# Shaping a minibinder for the DDE-1 domain of TIGD6

The target is the DDE-1 domain of human Tigger transposable element-derived protein 6 (TIGD6): YSPDDIFNADETGVFFQLLPQHTLAAKGDHCRGGKKAKQRLTALFCCNASGTEKMRPLIVGRSASPHCLKNIHSLPCDYRANQWAWMTRDLFNEWLMQVDARMKRAERRILLLIDNCSAHNMLPHLERIQVGYLPSNCTAVLQPLNLGIIHTMKVLYQSHLLKQILLKLNSSEDQEEVDIKQAIDMIAAAWWSVKPSTVVKCW

The starting design is an 87-residue minibinder: SVEEPTKEEMKEVIKILKEVIEASKKGDAGPIEGMKLAMKKSPAFRKLVKYALEKGPDDPALLAIFAAMDEDFDEAEKLLKEVEAEQ

Structure prediction before any mutation:
């Protein structure tokens, strides 16, 4: 396979909403963990070894019909929802079948390198994608997304988030929270801003 | 356009960042809410954030803030020690 046709995909958690301000927490009060889960998205990223091709991120949140997305006719990412905002086998395989169909239309054959987690371990029949599983003891060394690509994306995303917080502090109104639409826009901006040279260095 | 924080301003930033990290580890507040409150309450903290965002993401204090916002408290504390050593 050429570097143009070797891909890596992996997931990461992304926080986007503010948690409640200080409360006196009682010893053993565990029910507040549910609010923390509402503040997190899962993002699936995919790019090739040459740095010439990135796929649209897949975002998994908890709300199937977020209010802030009600009148939006296009998003820079694909969006799905489930109870935990976690990547599942069904969601990963849906995404993978879409990639396979795209490769079939393009008359391409690719190698996709992924870890062997529970969401990735029972794949559908694929016509154009050959899957290579990274050894579980080598993912920190061999998985390009973990070596620096996701870290670079998160630095860019968190820069955007802090800029939004600063802008909202300058408003005469009380602050608006960052909503899921703003988070999706910032994730996409960060992802597409990762330079090809950064991608190549991580392979 | 944006001024570099003074040594005294950096001492305040370090103190506040330690407080945000500790509160977040205890579950008293989320790290993003803690950073927002720090920027609202502290001109020195706002000054650091504005300065470091303009200079780029290489500033260890900004990287510590980012690590805390991602709930990577071990990395945040490691970077904060680096910032303290430079003062």
């Amino acid at each position: 396979y050429s570097p143009d046709d070797i891909f890596n995909a992996d997931e990461t958690g992304v926080f986007f909403q503010l948690l409640p301000q200080h409360t006196l927490a009682a010893k053993g009060d565990h029910c507040r963990g549910g609010k923390k889960a509402k503040q997190r998205l899962t993002a699936l990223f995919c790019c090739n070894a040459s740095g010439t091709e990135k796929m649209r991120p897949l975002i998994v949140g908890r709300s199937a019909s977020p209010h802030c997305l009600k009148n939006i006719h296009s998003l820079p990412c694909d969006y799905r929802a489930n109870q935990w905002a976690w990547m599942t086998r069904d969601l990963f395989n849906e995404w993978l079948m879409q990639v396979d169909a795209r490769m079939k239309r393009a008359e391409r054959r690719i190698l996709l390198l992924i870890d062997n987690c529970s969401a990735h371990n029972m794949l559908p029949h694929l016509e154009r994608i050959q899957v290579g599983y990274l050894p579980s003891n080598c993912t920190a060394v061999l998985q390009p997304l973990n070596l620096g690509i996701i870290h670079t994306m998160k630095v860019l995303y968190q820069s955007h988030l802090l800029k939004q917080i600063l802008l909202k502090l300058n408003s005469s109104e009380d602050q608006e929270e960052v909503d899921i639409k703003q988070a999706i826009d910032m994730i996409a901006a960060a992802w597409w801003s990762v330079k090809p040279s950064t991608v190549v260095k991580c392979w | 356009s944006v001024e570099e924080p003074t040594k005294e301003e950096m001492k305040e930033v370090i103190k506040i960042l330690k407080e945000v990290i500790e509160a977040s580890k205890k579950g008293d507040a989320g790290p993003i809410e803690g950073m927002k409150l720090a920027m609202k309450k502290s001109p020195a903290f706002r000054k650091l954030v504005k300065y470091a965002l303009e200079k780029g993401p290489d500033d260890p204090a900004l990287l510590a803030i980012f690590a805390a916002m991602d709930e990577d408290f071990d990395e945040a504390e490691k970077l904060l020690k680096e910032v303290e050593a430079e003062q």

The site centres on a target helix running through K154 to N170, which exposes hydrophobic V155, L161, L162, I165, L166 and L169 among polar neighbours. Beside it, a target strand and loop present F15, F16, L18 and L19. The binder approaches with helices 2, 3 and 4.

Nothing here is measured in a lab: both the structures and the verdicts are computed predictions. Each round makes replacements in the binder that is the running best, and they carry forward only if the variant ranks higher.

## Helices 3 and 4 and the surrounding loops

Q: Round 1 is L53→Q/F66→Q/E71→W. Binder L53 and F66 lie against the target helix, while E71 touches target F15 and forms a salt bridge with target K36. Does this sacrifice binding strength?

A: Yes, predicted strength drops sharply. No reliable pose emerges, possibly because polar glutamines displace hydrophobic packing, though the tryptophan may share the blame.

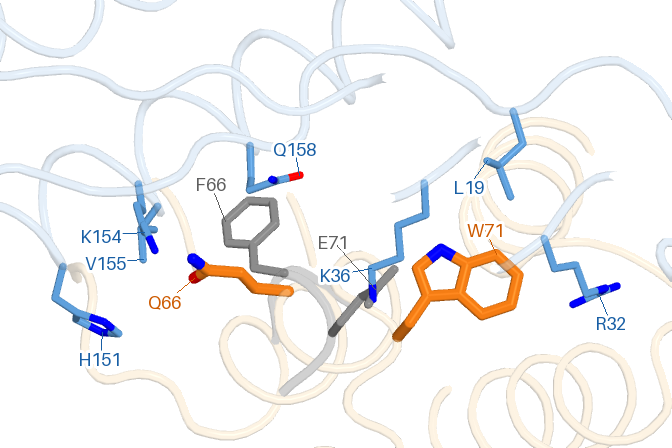
F66→Q and E71→W near target K36, V155 and Q158, with old side chains gray, new ones orange and target residues blue. Throughout, dashed lines are the polar contacts of just the one model drawn; only those that persist from model to model count as bonds in the text.

Q: Round 2 is D28→E/R46→K. Binder D28 grazes target H22, T23 and A25, and R46 brushes target L166. Is binding better, or not?

A: Better, by prediction, and this becomes the running best. E28 has no lasting contact, but K46 rests on target L166 and hydrogen-bonds to N170. That makes lysine the likelier contributor, although it is not tested alone.

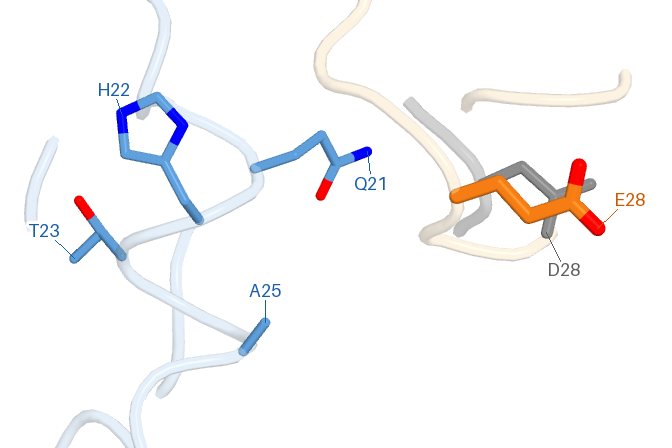
D28→E beside target Q21, H22, T23 and A25.

Q: Round 3 is L62→Y/F73→Q. Binder L62 just reaches target L162, and F73 has no regular partner. Where does this variant stand against the running best?

A: Far behind in predicted binding. Y62 hydrogen-bonds to target V155 and S159, but binder I32 loses target F15 and F16. The new bonds may come at the expense of more valuable packing, or losing F73 may loosen the fold.

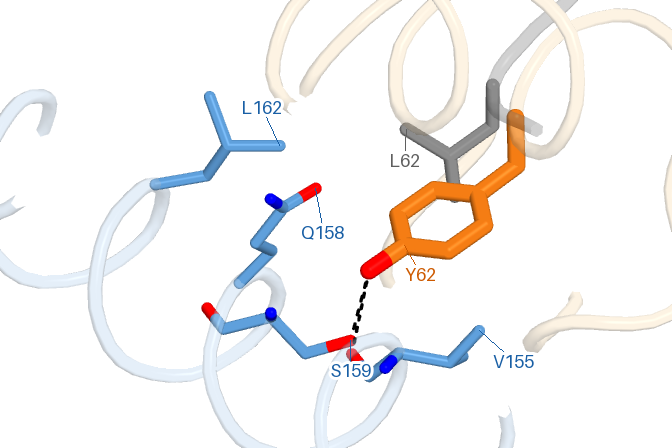
L62→Y with target V155, Q158, S159 and L162.

Q: Round 4 is E33→N/K50→A/F66→A. Binder E33 meets target L18, K50 meets target L166, and F66 covers target V155, Q158, S159 and L162. Is the binder improved?

A: Slightly, the prediction suggests, and all three replacements carry forward. N33 and A50 make only glancing contact, and A66 keeps target Q158. Binder L53 gains target L162 and L63 gains target V155, so smaller side chains may let their neighbours settle closer.

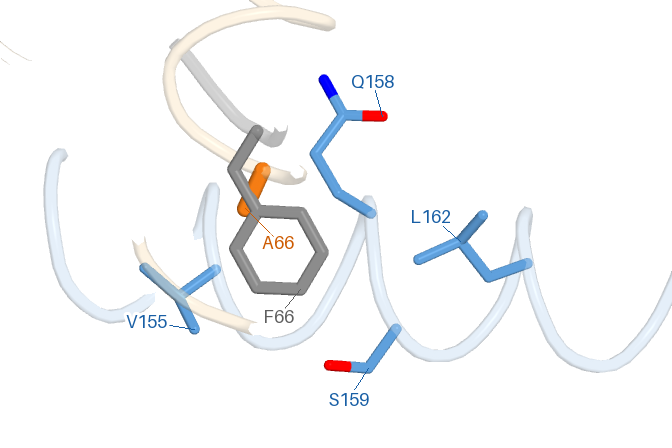
F66→A facing target V155, Q158, S159 and L162.

## The rim of the interface

Q: Round 5 is A29→I/N33→D/K46→R. Binder A29 has no steady contact, N33 skims target L18 and L19, and K46 engages target L166 and N170. Does this cost binding strength?

A: Yes, modelled binding weakens. R46 keeps target L166 but lacks the N170 bond. D33 bonds to target Q17 yet sits near the like charge of target E177, and binder I32 loses target F15 and L161. Any of these could matter.

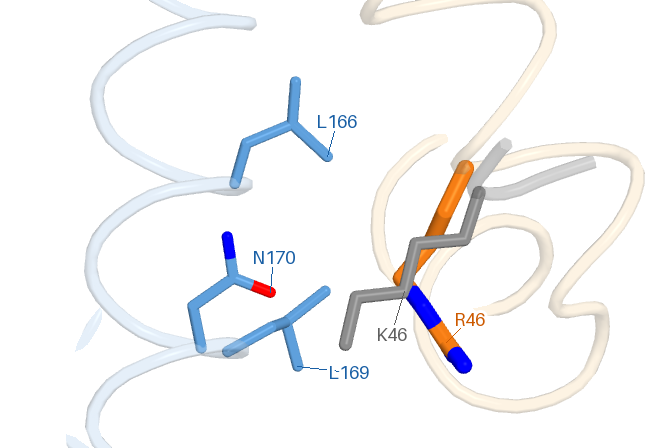
K46→R near target L166, L169 and N170.

Q: Round 6 is M39→S/K40→M/E71→Y. Binder M39 touches target I165, K40 touches target L169 and pairs with D174, and E71 rests on target F15. Is binding better afterwards?

A: Not better; the prediction is about unchanged, so the running best stays. S39 makes little contact and M40 loses the salt bridge, while Y71 adds target Q21, K35 and a hydrogen bond to Q39. Gains and losses may cancel.

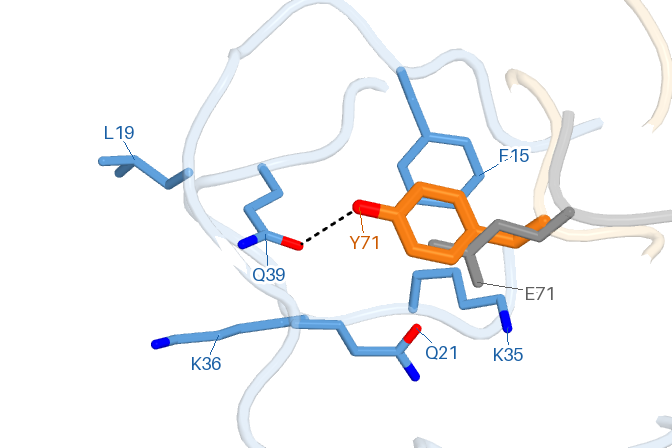
E71→Y among target F15, Q21, K35 and Q39.

Q: Round 7 is G27→Y/K46→W. Binder G27 sits in a loop without steady target contact, while K46 lies on target L166 and bonds to N170. Where does this variant rank?

A: Far behind the running best in computed binding, with no dependable pose. A rigid tryptophan may be unable to mimic lysine's flexible reach, and the loop may need glycine's backbone freedom.

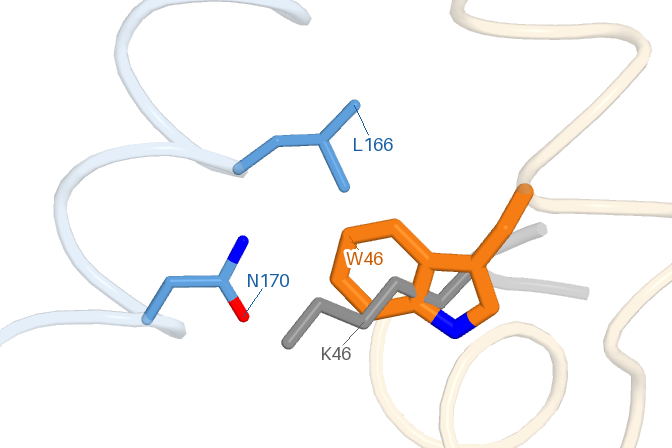
K46→W beside target L166 and N170.

## The hydrophobic centre and its borders

Q: Round 8 is I32→W/L53→Y/D70→Y. Binder I32 nestles against target F15, L18 and L161, L53 meets target S159, L162 and K163, and D70 forms a salt bridge with target K154. Is the binder improved?

A: It appears not; predicted binding is much worse, and the binder's placement is uncertain. The large aromatics probably crowd the interface, and tyrosine cannot supply aspartate's charge.

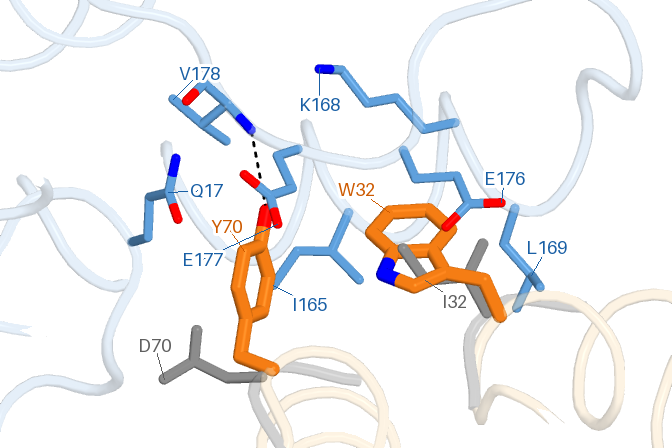
I32→W and D70→Y, with the old binder laid onto the new pose, near target Q17, I165, K168 and L169.

Q: Round 9 is G27→K/G34→A/M69→I. Neither glycine holds a target contact, while M69 spans target Q158, L161 and L162. Is binding strength sacrificed?

A: Yes, predicted strength falls. I69 no longer reaches target L161, and binder K40 loses its salt bridge. Branched isoleucine may lack methionine's reach, though the glycine replacements could also contribute.

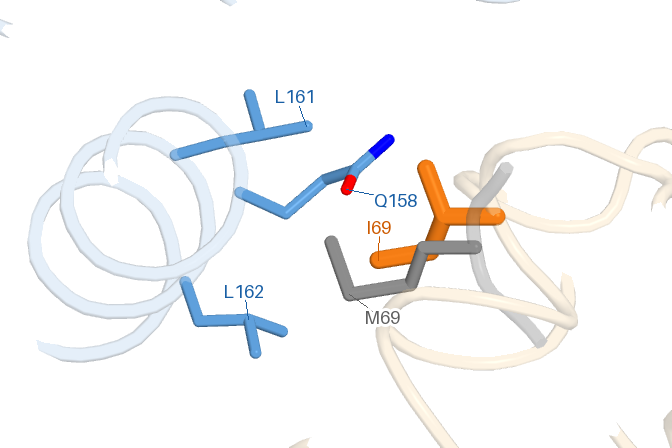
M69→I against target Q158, L161 and L162.

Q: Round 10 is K46→H/I65→D. Binder K46 contacts target L166 and N170, and I65 leans on target L162. Is binding better, or not?

A: Not. It is predicted to be far worse, and no convincing complex forms. Placing a carboxylate against leucine is probably costly, and histidine may be too short to reach target N170.

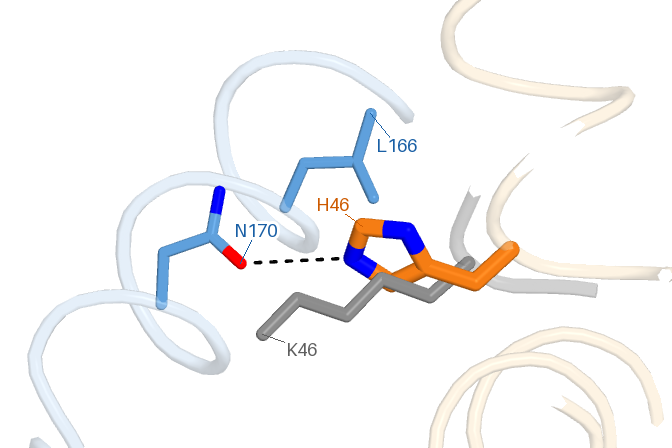
K46→H next to target L166 and N170.

Q: Round 11 is I32→F/K46→R/A61→L. Binder I32 touches target F15, L18 and L161, K46 bonds to target N170, and A61 has no consistent contact. Where does this leave the variant?

A: Behind the running best in modelled binding. F32 trades target F15 for I165, binder E71 also loses F15, and R46 misses the N170 bond. Both the uncovered ring and the missing bond are plausible causes.

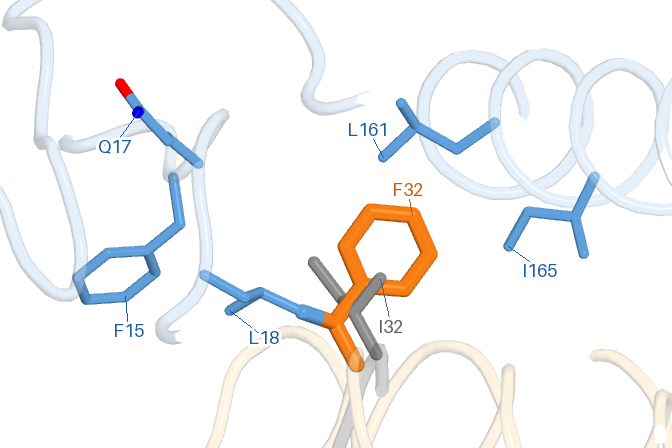
I32→F among target F15, L18, L161 and I165.

Q: Round 12 is G27→K/M69→I/E71→K. Binder G27 has no steady partner, M69 covers target Q158, L161 and L162, and E71 touches target F15. Does this improve the binder?

A: Apparently not; computed binding worsens. K71 keeps target F15, but I69 again misses target L161. The resemblance to round 9 points toward the two shared replacements without separating them.

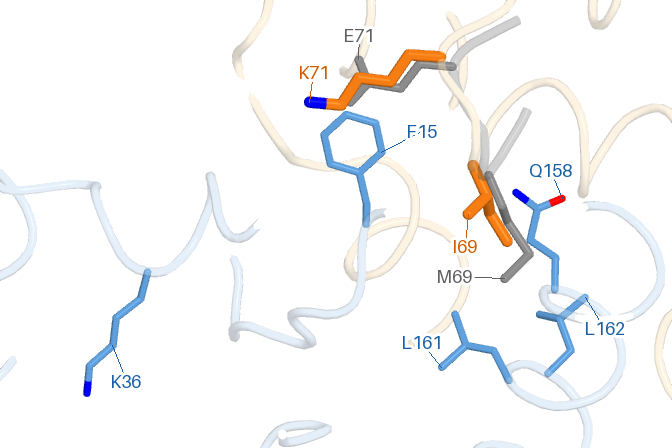
M69→I and E71→K with target F15, K36, Q158, L161 and L162.

## Helix 2 and the loop leading into it

Q: Round 13 is G27→F/M39→V. Binder G27 makes no lasting contact, and M39 rests on target I165. Does this sacrifice binding strength?

A: Yes, the predicted loss is large. F27 engages target K27 and C31, and V39 touches target I165 and L169, but binder I32 loses target F15 and K40 loses its salt bridge. The loop's new attachment may pull helix 2 out of position.

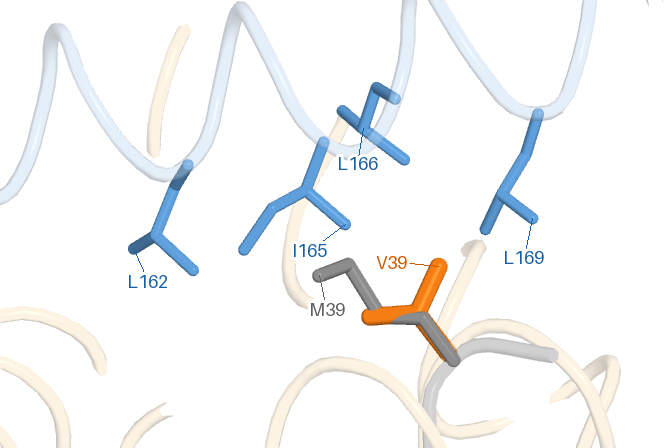
M39→V near target L162, I165, L166 and L169.

Q: Round 14 is A29→M/I32→F. Binder A29 lacks a regular partner, and I32 sits against target F15, L18 and L161. Is binding better after this pair?

A: No, it is expected to be worse. M29 finds no steady contact, while F32 touches target Q17, L161 and I165, leaving F15 and L18. The ring seems to fit differently from isoleucine.

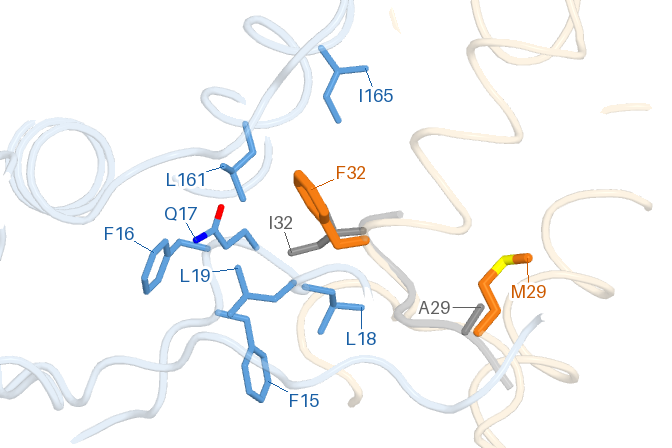
I32→F and A29→M near target F15, Q17, L18, L161 and I165.

Q: Round 15 is I32→L/A50→K/D70→H. Binder I32 contacts target F15, L18 and L161, A50 grazes target L166, and D70 pairs with target K154. How does this compare with the running best?

A: It falls far behind in the prediction, without a trustworthy pose to explain why. Losing the negative charge opposite target K154 is one suspect, and leucine's different branching is another.

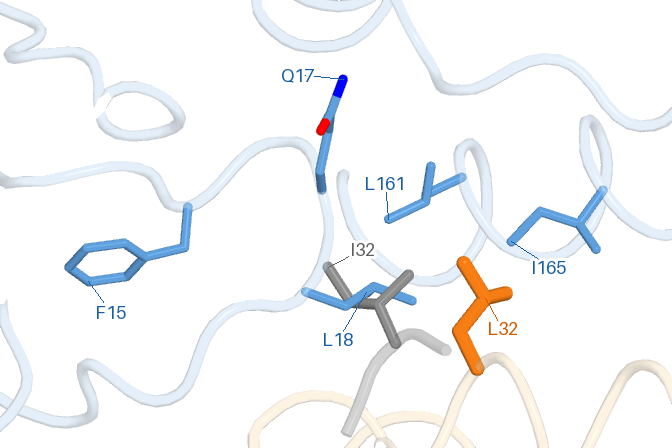
I32→L beside target F15, L18, L161 and I165.

Q: Round 16 is K36→Y. Binder K36 lies against target L18, I165 and D174, hydrogen-bonding to the D174 backbone. Is the binder improved?

A: It appears so; predicted binding improves slightly, and this becomes the running best. Y36 gives up the hydrogen bond and contacts target L18, I165 and L169, while binder M39 gains target L166 and L169. An aromatic ring probably suits this greasy patch better than a charged side chain.

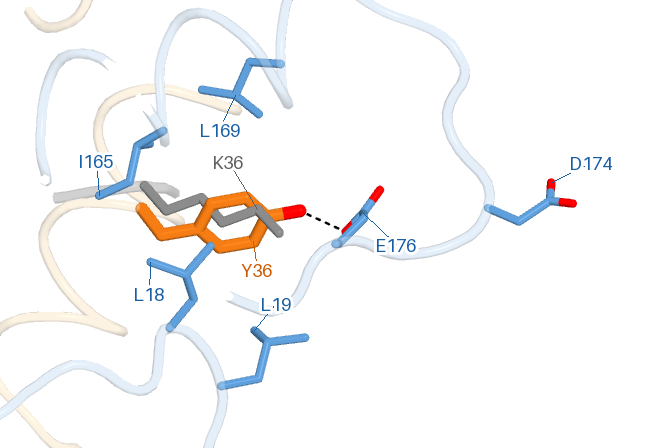
K36→Y among target L18, I165, L169 and D174.

Q: Round 17 is I32→F alone. Binder I32 now touches target F15, F16, L18 and L161. Does the replacement cost binding strength?

A: Yes, modelled strength declines. F32 gains target L19 and I165 but loses F15 and F16. Every F32 variant gives up this position's contact with target F15, suggesting that shape matters here beyond hydrophobicity.

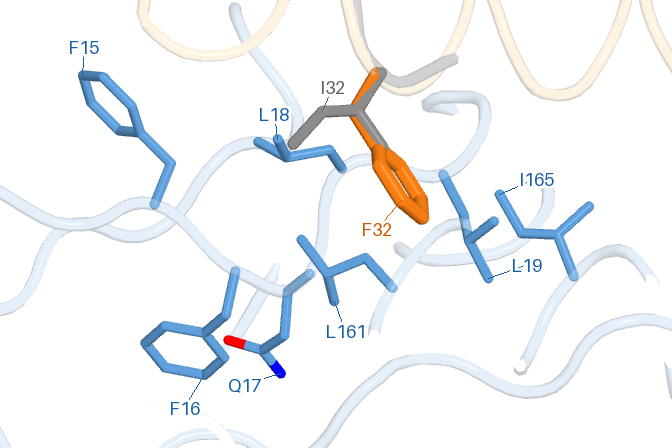
I32→F with target F15, F16, L18, L19, L161 and I165.

## Helix 3 against the target helix

Q: Round 18 is V49→W. Binder V49 is tucked against target L162. Is binding better, or not?

A: Not. Predicted binding is far worse, and the binder cannot be placed reliably. Tryptophan is probably too large for the space that valine fills between the helices.

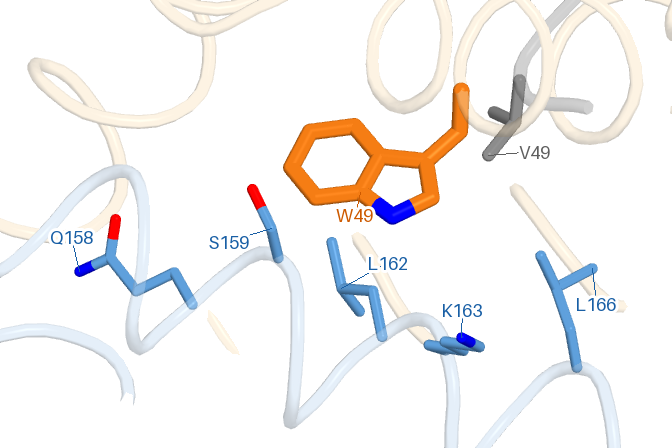
V49→W facing target S159, L162, K163 and L166.

## The whole interface

The best design is the round 16 variant, which carries D28→E/E33→N/K36→Y/R46→K/K50→A/F66→A. It ranks far above the start in predicted binding, and its interface is modelled with confidence.

Its sequence is: SVEEPTKEEMKEVIKILKEVIEASKKGEAGPINGMYLAMKKSPAFKKLVAYALEKGPDDPALLAIAAAMDEDFDEAEKLLKEVEAEQ

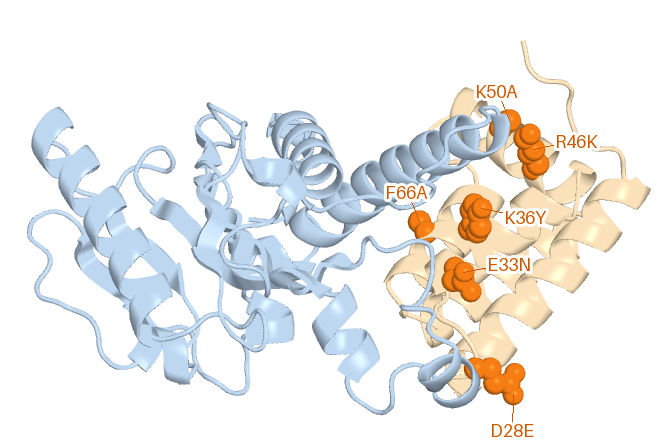
The whole final complex, with the target pale blue, the binder pale orange and side chains that differ from the start as orange spheres.

## What this target wants from a binder

The predictions favor closely fitted hydrophobic packing. On binder helix 2, that means isoleucine at 32 to bridge target F15 and L161, tyrosine at 36 across target L18, I165 and L169, and M39 alongside. Binder V49, L53, I65 and M69 surround target L162, with a small side chain preferred at 49 and a long, flexible one apparently preferred at 69. Alanine suffices at 50 and 66.

At the edges, the favored designs pair binder K46 with target N170 and binder D70 with target K154. Only positions 32, 36 and 49 are tested singly, so the other preferences are less certain.

The predictions argue against phenylalanine at 32 and tryptophan at 49. More tentatively, they disfavor charge at 65, replacing binder G27 or D70, and adding contacts elsewhere at the price of the packing on target F15.